Student: The target is the copper chaperone PCu(A)C from Sphingomonas: MTMRCGIWCRLSALAAAALLAGCDGGSGQPRAEGAWVRLPAVAGRPAAAYVTLRGGREAVKLKTMQVPAARRVELHRSMSDGGMMSMTPIDRIDVPAGGTVSLEPGGMHAMLFDLDPALKAGGTTRMTLMFDRAPAIELEATLVAPGGAKPE

The starting design is a 70-residue minibinder: DYYYYYGHDPFEFAFHNREFRYRYREYLRTGDPRELLRVFRRILRRNFGYNEREIEEAERKFLEFIRARR

Modelled complex:
């Protein structure tokens, strides 16, 4: 039986993938986790994207989010003042060194315009986070139906 | 000053509305969504500017959403 080569090749491939996917917490770079998109109630209306940002050794600013399935992405903050909800665009999100900043319903979020109508709840879409002073982060965002809660 | 709630999920926005919450509790008790849907359609028109086609699509999805949770 010559199955031994196949087993070693699979194990080697898995080990290589693990090394490539390894999080380098020692680098002191920011991290991102828990990305999700709440799909629009109606095709053609904006969607919202959320993510948790973890600061590294140095403070950074999230400048841009890119979602290839959307034509345009804007960072926004929701405010409740006098019982009225309002949203204002923001040009960055500050991430303190060692801190945690969450984009979440009722707070900071990304507005996604003209999201691909073929996207369905339960699937994923790519999100790229661009910082002023750190490498970009690419991750998959979980797609959630309108009214849905954070998937995790 | 006039506020626009572009991009907000109307399902989430609706639950911040007091009349909507009252009708939602009544729906949970009775199983009859008619008054809840009337309030929801009003929110879609007034706060989100949906046209009637958009209201029909959103209402259908909303009905599925609330039935799954009852």
């Amino acid at each position: 039986m010559t199955m031994r080569c196949g087993i070693w090749c699979r194990l080697s491939a898995l080990a290589a993938a693990a090394l490539l996917a390894g999080c380098d917490g020692g680098s002191g770079q920011p991290r991102a986790e828990g990305a999700w998109v709440r799909l629009p109630a109606v095709a053609g209306r904006p969607a919202a994207a959320y993510v948790t940002l973890r600061g590294g050794r140095e403070a950074v600013k999230l400048k841009t989010m890119q979602v290839p399935a959307a034509r345009r992405v804007e960072l926004h903050r929701s405010m409740s003042d006098g019982g009225m909800m309002s949203m204002t665009p923001i040009d960055r999100i500050d991430v303190p060194a060692g801190g945690t900043v969450s984009l979440e319903p009722g707070g900071m979020h990304a507005m996604l315009f003209d999201l691909d109508p073929a996207l369905k709840a339960g699937g994923t879409t790519r999100m790229t986070l661009m910082f002023d002073r750190a490498p970009a982060i690419e991750l998959e965002a979980t797609l959630v139906a309108p009214g849905g809660a954070k998937p995790e | 000053d006039y506020y626009y709630y572009y991009g907000h999920d109307p399902f989430e926005f609706a639950f911040h509305n007091r009349e909507f919450r009252y009708r939602y509790r009544e729906y949970l008790r009775t199983g009859d969504p008619r008054e809840l849907l009337r309030v929801f359609r009003r929110i879609l028109r007034r706060n989100f500017g949906y046209n009637e086609r958009e209201i029909e699509e959103a209402e259908r999805k909303f009905l599925e959403f609330i039935r799954a949770r009852r």

Where do they meet?

Tutor: Binder residues 3 to 12 lie along the target's Met84 to Met87, Arg38, Ala41, Pro146 and Gly147. Binder residues 48 to 65 reach the target's Ala41 to Arg45 loop and Gly147. All structures and outcomes here are computed, with no experiment behind them.

Student: What does Tyr6Leu + Asp9Leu + Glu57Gly do to the binder? Tyr6 grazes target Met87, and Glu57 rests on target Val42. Asp9 forms a salt bridge with target Arg38 and hydrogen-bonds to the target backbone at Gly147.

Tutor: Predicted binding is greatly reduced, with no reliable placement on the target. Leucine can make neither of Asp9's polar bonds, and glycine may loosen helix 4, but the causes aren't separable.

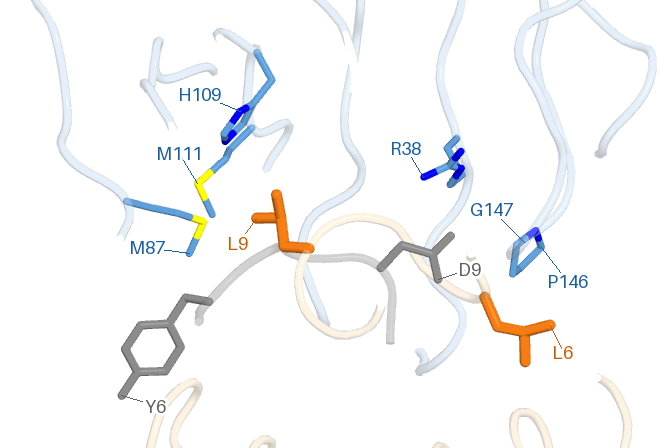
Asp9Leu and Tyr6Leu near Arg38, Met87 and Gly147, with old side chains gray, new ones orange and target residues blue. Only one of the repeated predictions is pictured each time, with dashes for its possible hydrogen bonds; the text follows the consensus of the predictions, so the two can differ.

Student: And Gly7Ile + His8Leu + Lys61Tyr? Gly7 skims target Pro46 and Met111, His8 touches target Met87, and Lys61 hydrogen-bonds to the target backbone at Ala41.

Tutor: This variant is inferior by the score. Ile7 finds no lasting partner, Leu8 touches Met87 and Met111, and Tyr61 leans on Ala41 without the hydrogen bond. Added bulk at 7 or 61 may fit poorly.

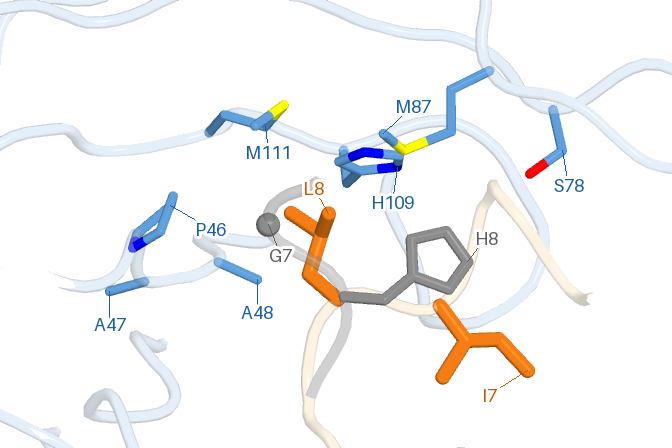
His8Leu and Gly7Ile near target Pro46, Met87 and Met111.

Student: What about Phe11Ile + Glu56Asp + Glu57Gln? Phe11, in helix 1, covers target Pro146 and Gly147. Glu56 has no regular partner, and Glu57 meets target Val42.

Tutor: Predicted binding is improved, making this the running best. Ile11 keeps both contacts, and Asp56 stays free. Gln57 adds a hydrogen bond to the target backbone at Ala43, which may help, though no substitution is isolated. Binder residues 48, 49 and 61 lose hydrogen bonds, and Lys61 now lies against target Ala41 and Pro146.

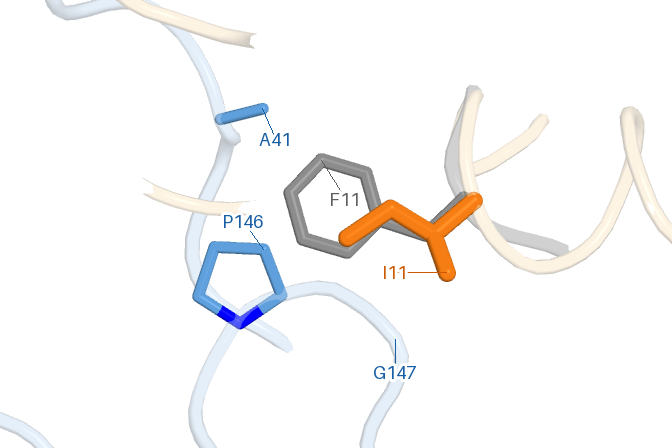
Phe11Ile beside target Ala41, Pro146 and Gly147.

Student: How does Asp1His + Glu12Trp + Glu54Leu fare? Asp1 brushes target Met87. Glu12 pairs with target Arg38, and Glu54 with target Arg45 while touching Val42.

Tutor: It is predicted to be severely damaging, and the docking becomes uncertain. Removing two salt bridges probably leaves both arginines short of acidic partners.

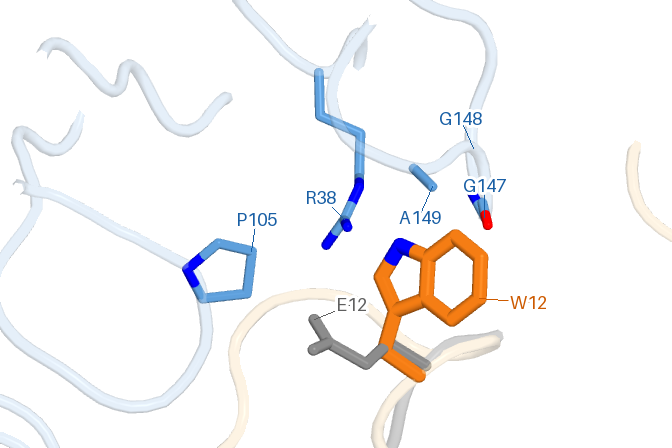
Glu12Trp, laid onto the earlier design's pose, near target Arg38 and Pro105.

Student: Take Pro10Leu + Glu12Tyr + Phe65Trp. Pro10 sits on target Ala41, Glu12 bridges to target Arg38, and Phe65, in helix 4, lies over target Gly147.

Tutor: The variant is far inferior by the score, with no dependable complex. Position 12 again loses its charge, though larger side chains at 10 and 65 could also crowd the target.

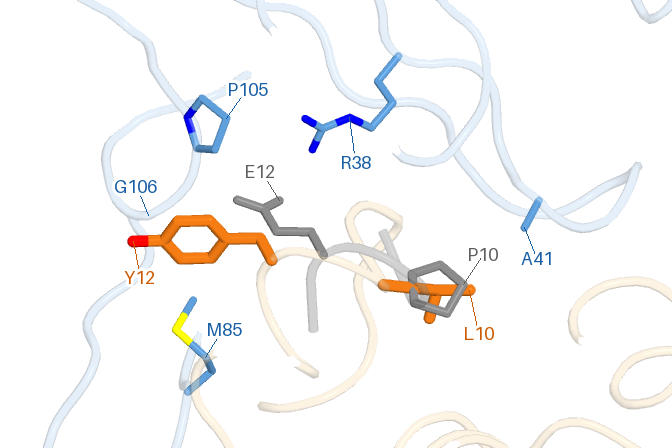
Glu12Tyr and Pro10Leu near target Arg38, Ala41 and Pro105.

Student: And Phe48Tyr + Ala58Glu + Phe65Leu? Binder Phe48 just reaches target Arg45, Ala58 grazes target Ala41 and Val42, and Phe65 covers target Gly147.

Tutor: Predicted binding is sharply reduced, and no trustworthy arrangement emerges. Glu58 may push a charge against nonpolar residues, or leucine may cover the glycine less well than a flat ring.

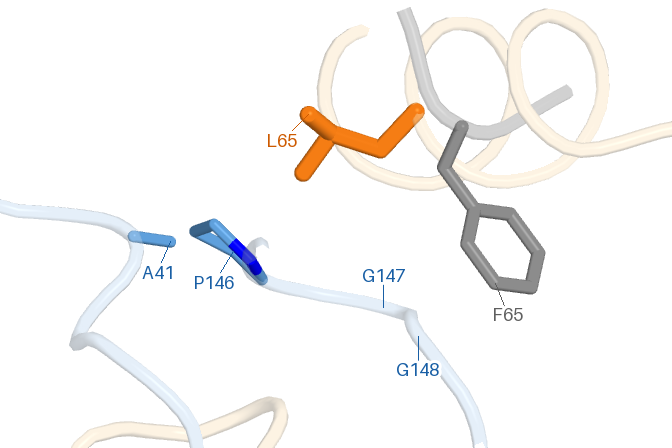
Phe65Leu near target Pro146, Gly147 and Gly148.

Student: What of His8Leu alone? This loop histidine now touches target Met85 and Met87.

Tutor: It is predicted to be tolerated, scoring about the same, and isn't carried forward. Leucine keeps both contacts, as suits greasy methionines. That suggests its earlier companions, Gly7Ile or Lys61Tyr, caused that variant's loss.

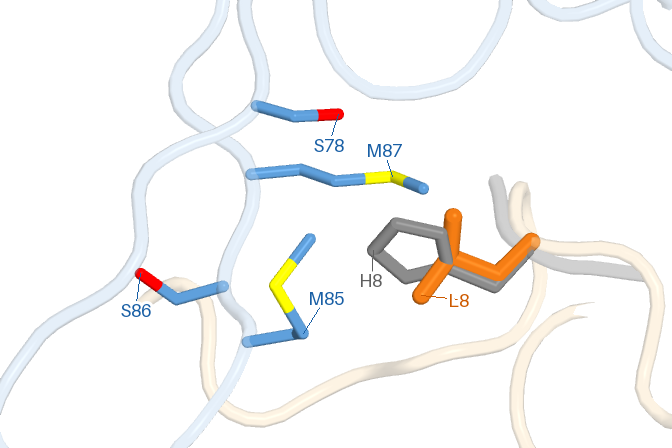
His8Leu beside target Met85 and Met87.

Student: Consider Tyr4Phe + His8Lys + Glu12Trp. Tyr4 rests on target Ser86, His8 on those methionines, and Glu12 pairs with target Arg38.

Tutor: This is predicted to be very damaging, leaving the binder without a credible position. The Glu12 salt bridge is again a suspect, as is lysine's charge among methionines.

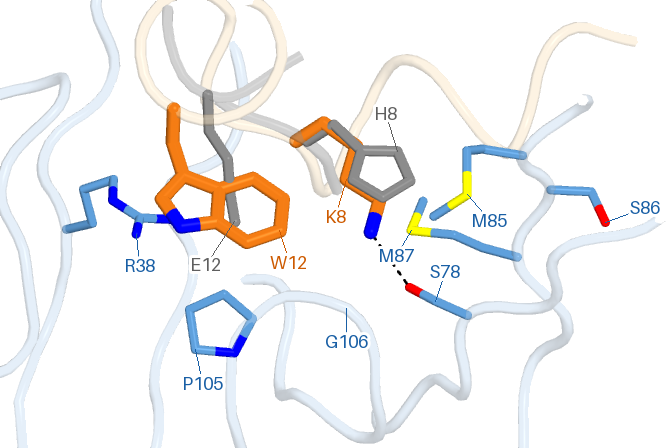
His8Lys and Glu12Trp near target Arg38, Met85 and Met87.

Student: What does Lys61Ala do? The helix 4 lysine lies against target Ala41 and Pro146.

Tutor: It is predicted to be advantageous and becomes the running best. Alanine keeps both contacts. A methyl group probably suits this nonpolar spot better than a long charged chain, and alanine favors helices.

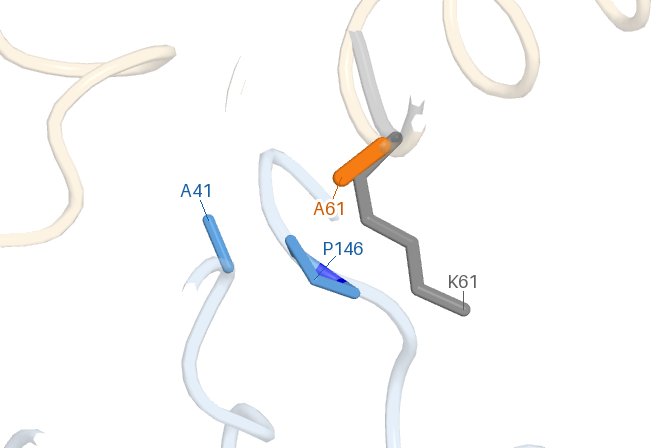
Lys61Ala beside target Ala41 and Pro146.

Student: And Arg23Leu? Arg23, in helix 2, has no consistent contact with the target.

Tutor: Predicted binding is essentially unchanged, so the running best keeps arginine. Leucine is also away from the interface, which likely explains it.

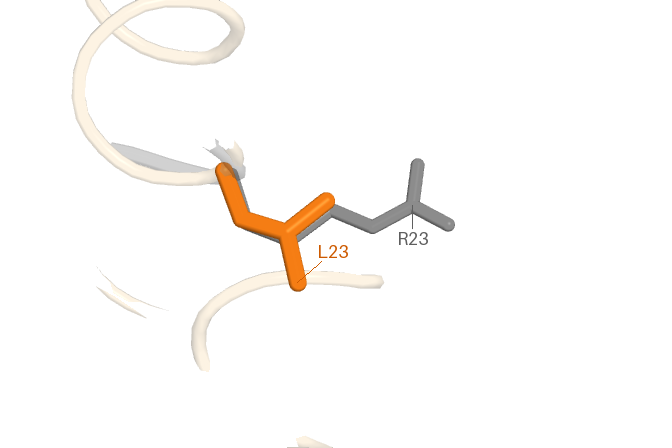
Arg23Leu, with no target residue close enough to draw.

Student: How about Tyr3Asp + Tyr6Gln + Glu12Lys? Tyr3 touches target Met84, Tyr6 touches target Pro46, and Glu12 bridges to target Arg38.

Tutor: That variant is inferior by the score. Asp3 loses contact, and Gln6 only skims target Arg45. Lys12 touches target Arg38 and Gly147, but puts like charges together. Repulsion and lost aromatic contacts could both contribute.

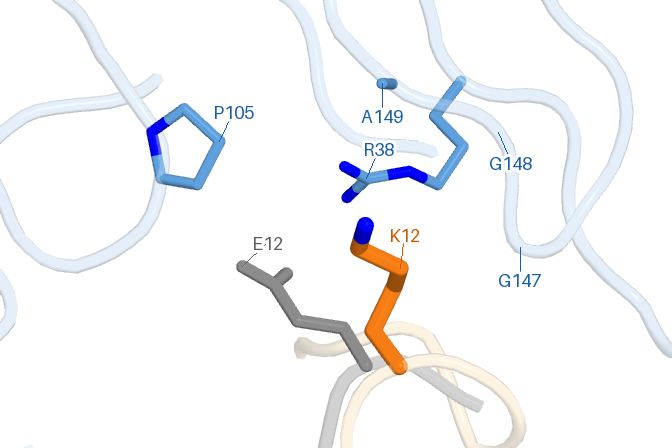
Glu12Lys near target Arg38 and Gly147.

Student: What happens with Phe13Glu + Gln57Asn + Ala61Leu? Phe13 meets target Met85, Gln57 holds target Val42 and the Ala43 backbone, and Ala61 sits against target Ala41 and Pro146.

Tutor: Predicted binding is heavily reduced, with no convincing fit. Leucine may be too bulky at 61, asparagine too short for the hydrogen bond, or glutamate unsuited to a methionine.

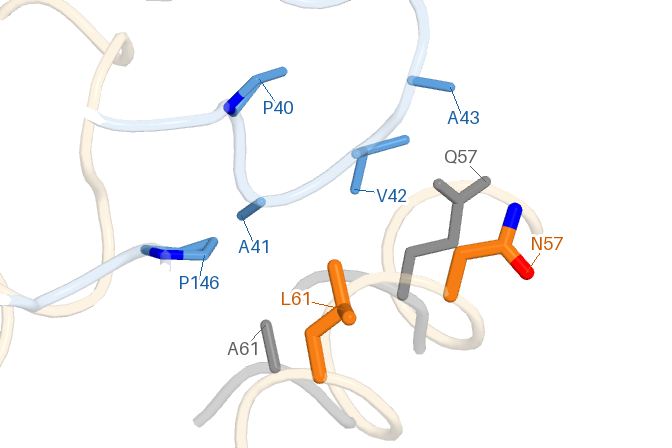
Ala61Leu and Gln57Asn near target Ala41, Val42, Ala43 and Pro146.

Student: And Tyr6Pro + His16Gln + Phe65Tyr? Tyr6 rests on target Pro46, His16 has no regular partner, and Phe65 covers target Gly147.

Tutor: It is superior by the score and becomes the running best. Neither Pro6 nor Gln16 holds the target, while Tyr65 keeps a ring on Gly147. Binder Tyr5 gains target Met87 and His8 gains target Met111, while Phe13 leaves target Met85. Proline may reshape the loop helpfully, but no substitution can take sole credit.

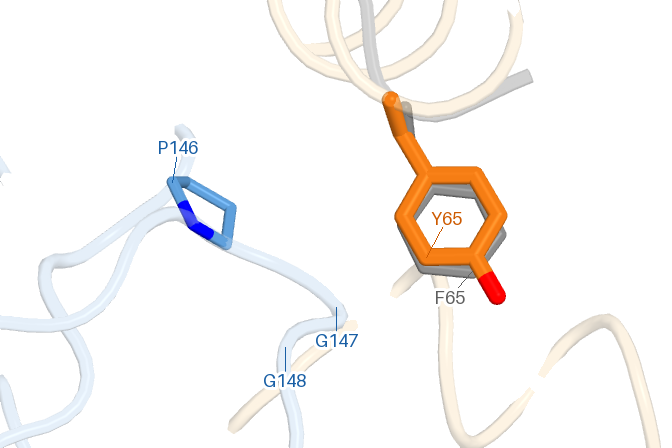
Phe65Tyr beside target Pro146, Gly147 and Gly148.

Student: What about Ile11Val? The isoleucine covers target Pro146 and Gly147.

Tutor: The substitution is predicted to be severely damaging, and the binder's placement becomes unreliable. Valine is only one carbon smaller, but since phenylalanine and isoleucine both make these contacts, the position probably needs their reach.

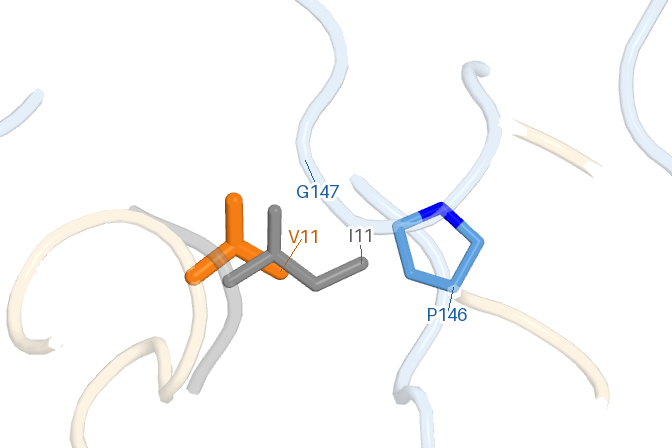
Ile11Val, laid onto the earlier design's pose, beside target Pro146 and Gly147.

Student: Take Asp9Ser + Ala58Glu + Ala61Gln. Asp9 bonds to target Arg38 and the Gly147 backbone. Ala58 grazes target Ala41 and Val42, and Ala61 touches target Ala41 and Pro146.

Tutor: By the score it is far inferior, with no well-defined complex. Serine cannot form the salt bridge, and larger polar side chains at 58 and 61 may hold helix 4 off the target.

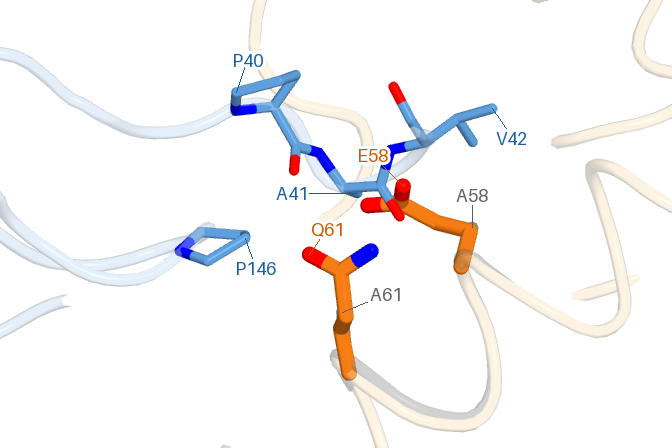
Ala61Gln and Ala58Glu, laid onto the earlier design's pose, near target Ala41, Val42 and Pro146.

Student: How does Asp1Leu + Tyr3Phe + Tyr65Leu fare? Asp1 and Tyr3 now lack lasting contacts, and Tyr65 lies over target Gly147.

Tutor: Predicted binding is greatly reduced. Leu1 brushes target Gly83 and Met84, and Phe3 stays free. Leu65 still touches Gly147, and binder Arg69 gains a hydrogen bond there, but His8 loses target His109 and Met111. Losing the ring at 65 is a plausible cause, though the contacts don't settle it.

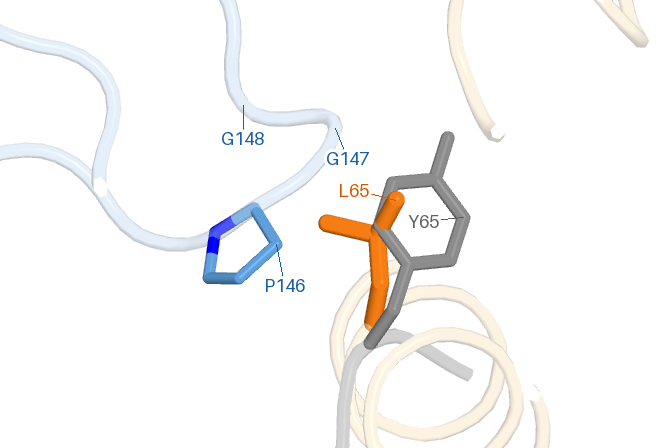
Tyr65Leu beside target Pro146, Gly147 and Gly148.

Student: Which design is best overall?

Tutor: The one carrying Tyr6Pro + Phe11Ile + His16Gln + Glu56Asp + Glu57Gln + Lys61Ala + Phe65Tyr. It is far superior to the start by the score, with a confidently predicted interface. Its sequence is: DYYYYPGHDPIEFAFQNREFRYRYREYLRTGDPRELLRVFRRILRRNFGYNEREIDQAERAFLEYIRARR

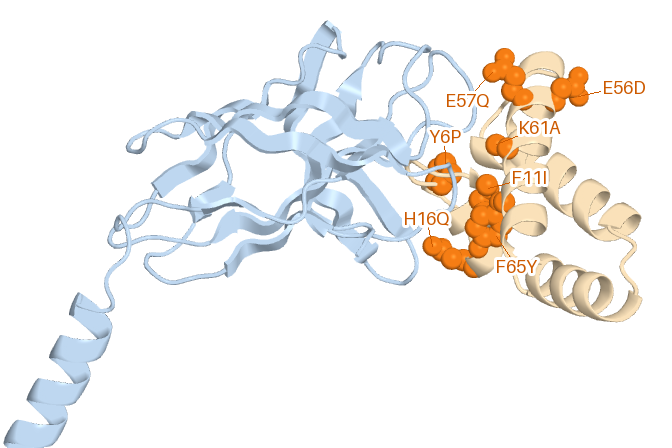
The final complex, target pale blue and binder pale orange, with side chains that differ from the start as orange spheres.

Student: So what does this target want from a binder?

Tutor: The predictions favor acids facing the target's arginines: Asp9 and Glu12 at Arg38, and Glu54 at Arg45. Around the target's Ala41, Pro146 and Gly147, they favor a close nonpolar fit, with Pro10, Ile11, a small Ala61, and phenylalanine or tyrosine at 65. Tyr50 and Gln57 cover target Val42, with Gln57 also bonding to the Ala43 backbone. Tyr4, Tyr5 and His8 meet the target's methionines; leucine is tolerated at 8, though in the final design histidine also hydrogen-bonds to target His109.

The predictions argue against shortening Ile11, the clearest warning because it comes from a single substitution. More tentatively, from combined substitutions, they disfavor replacing those three acids, putting glutamate at 58, adding bulk at 61, or using leucine at 65.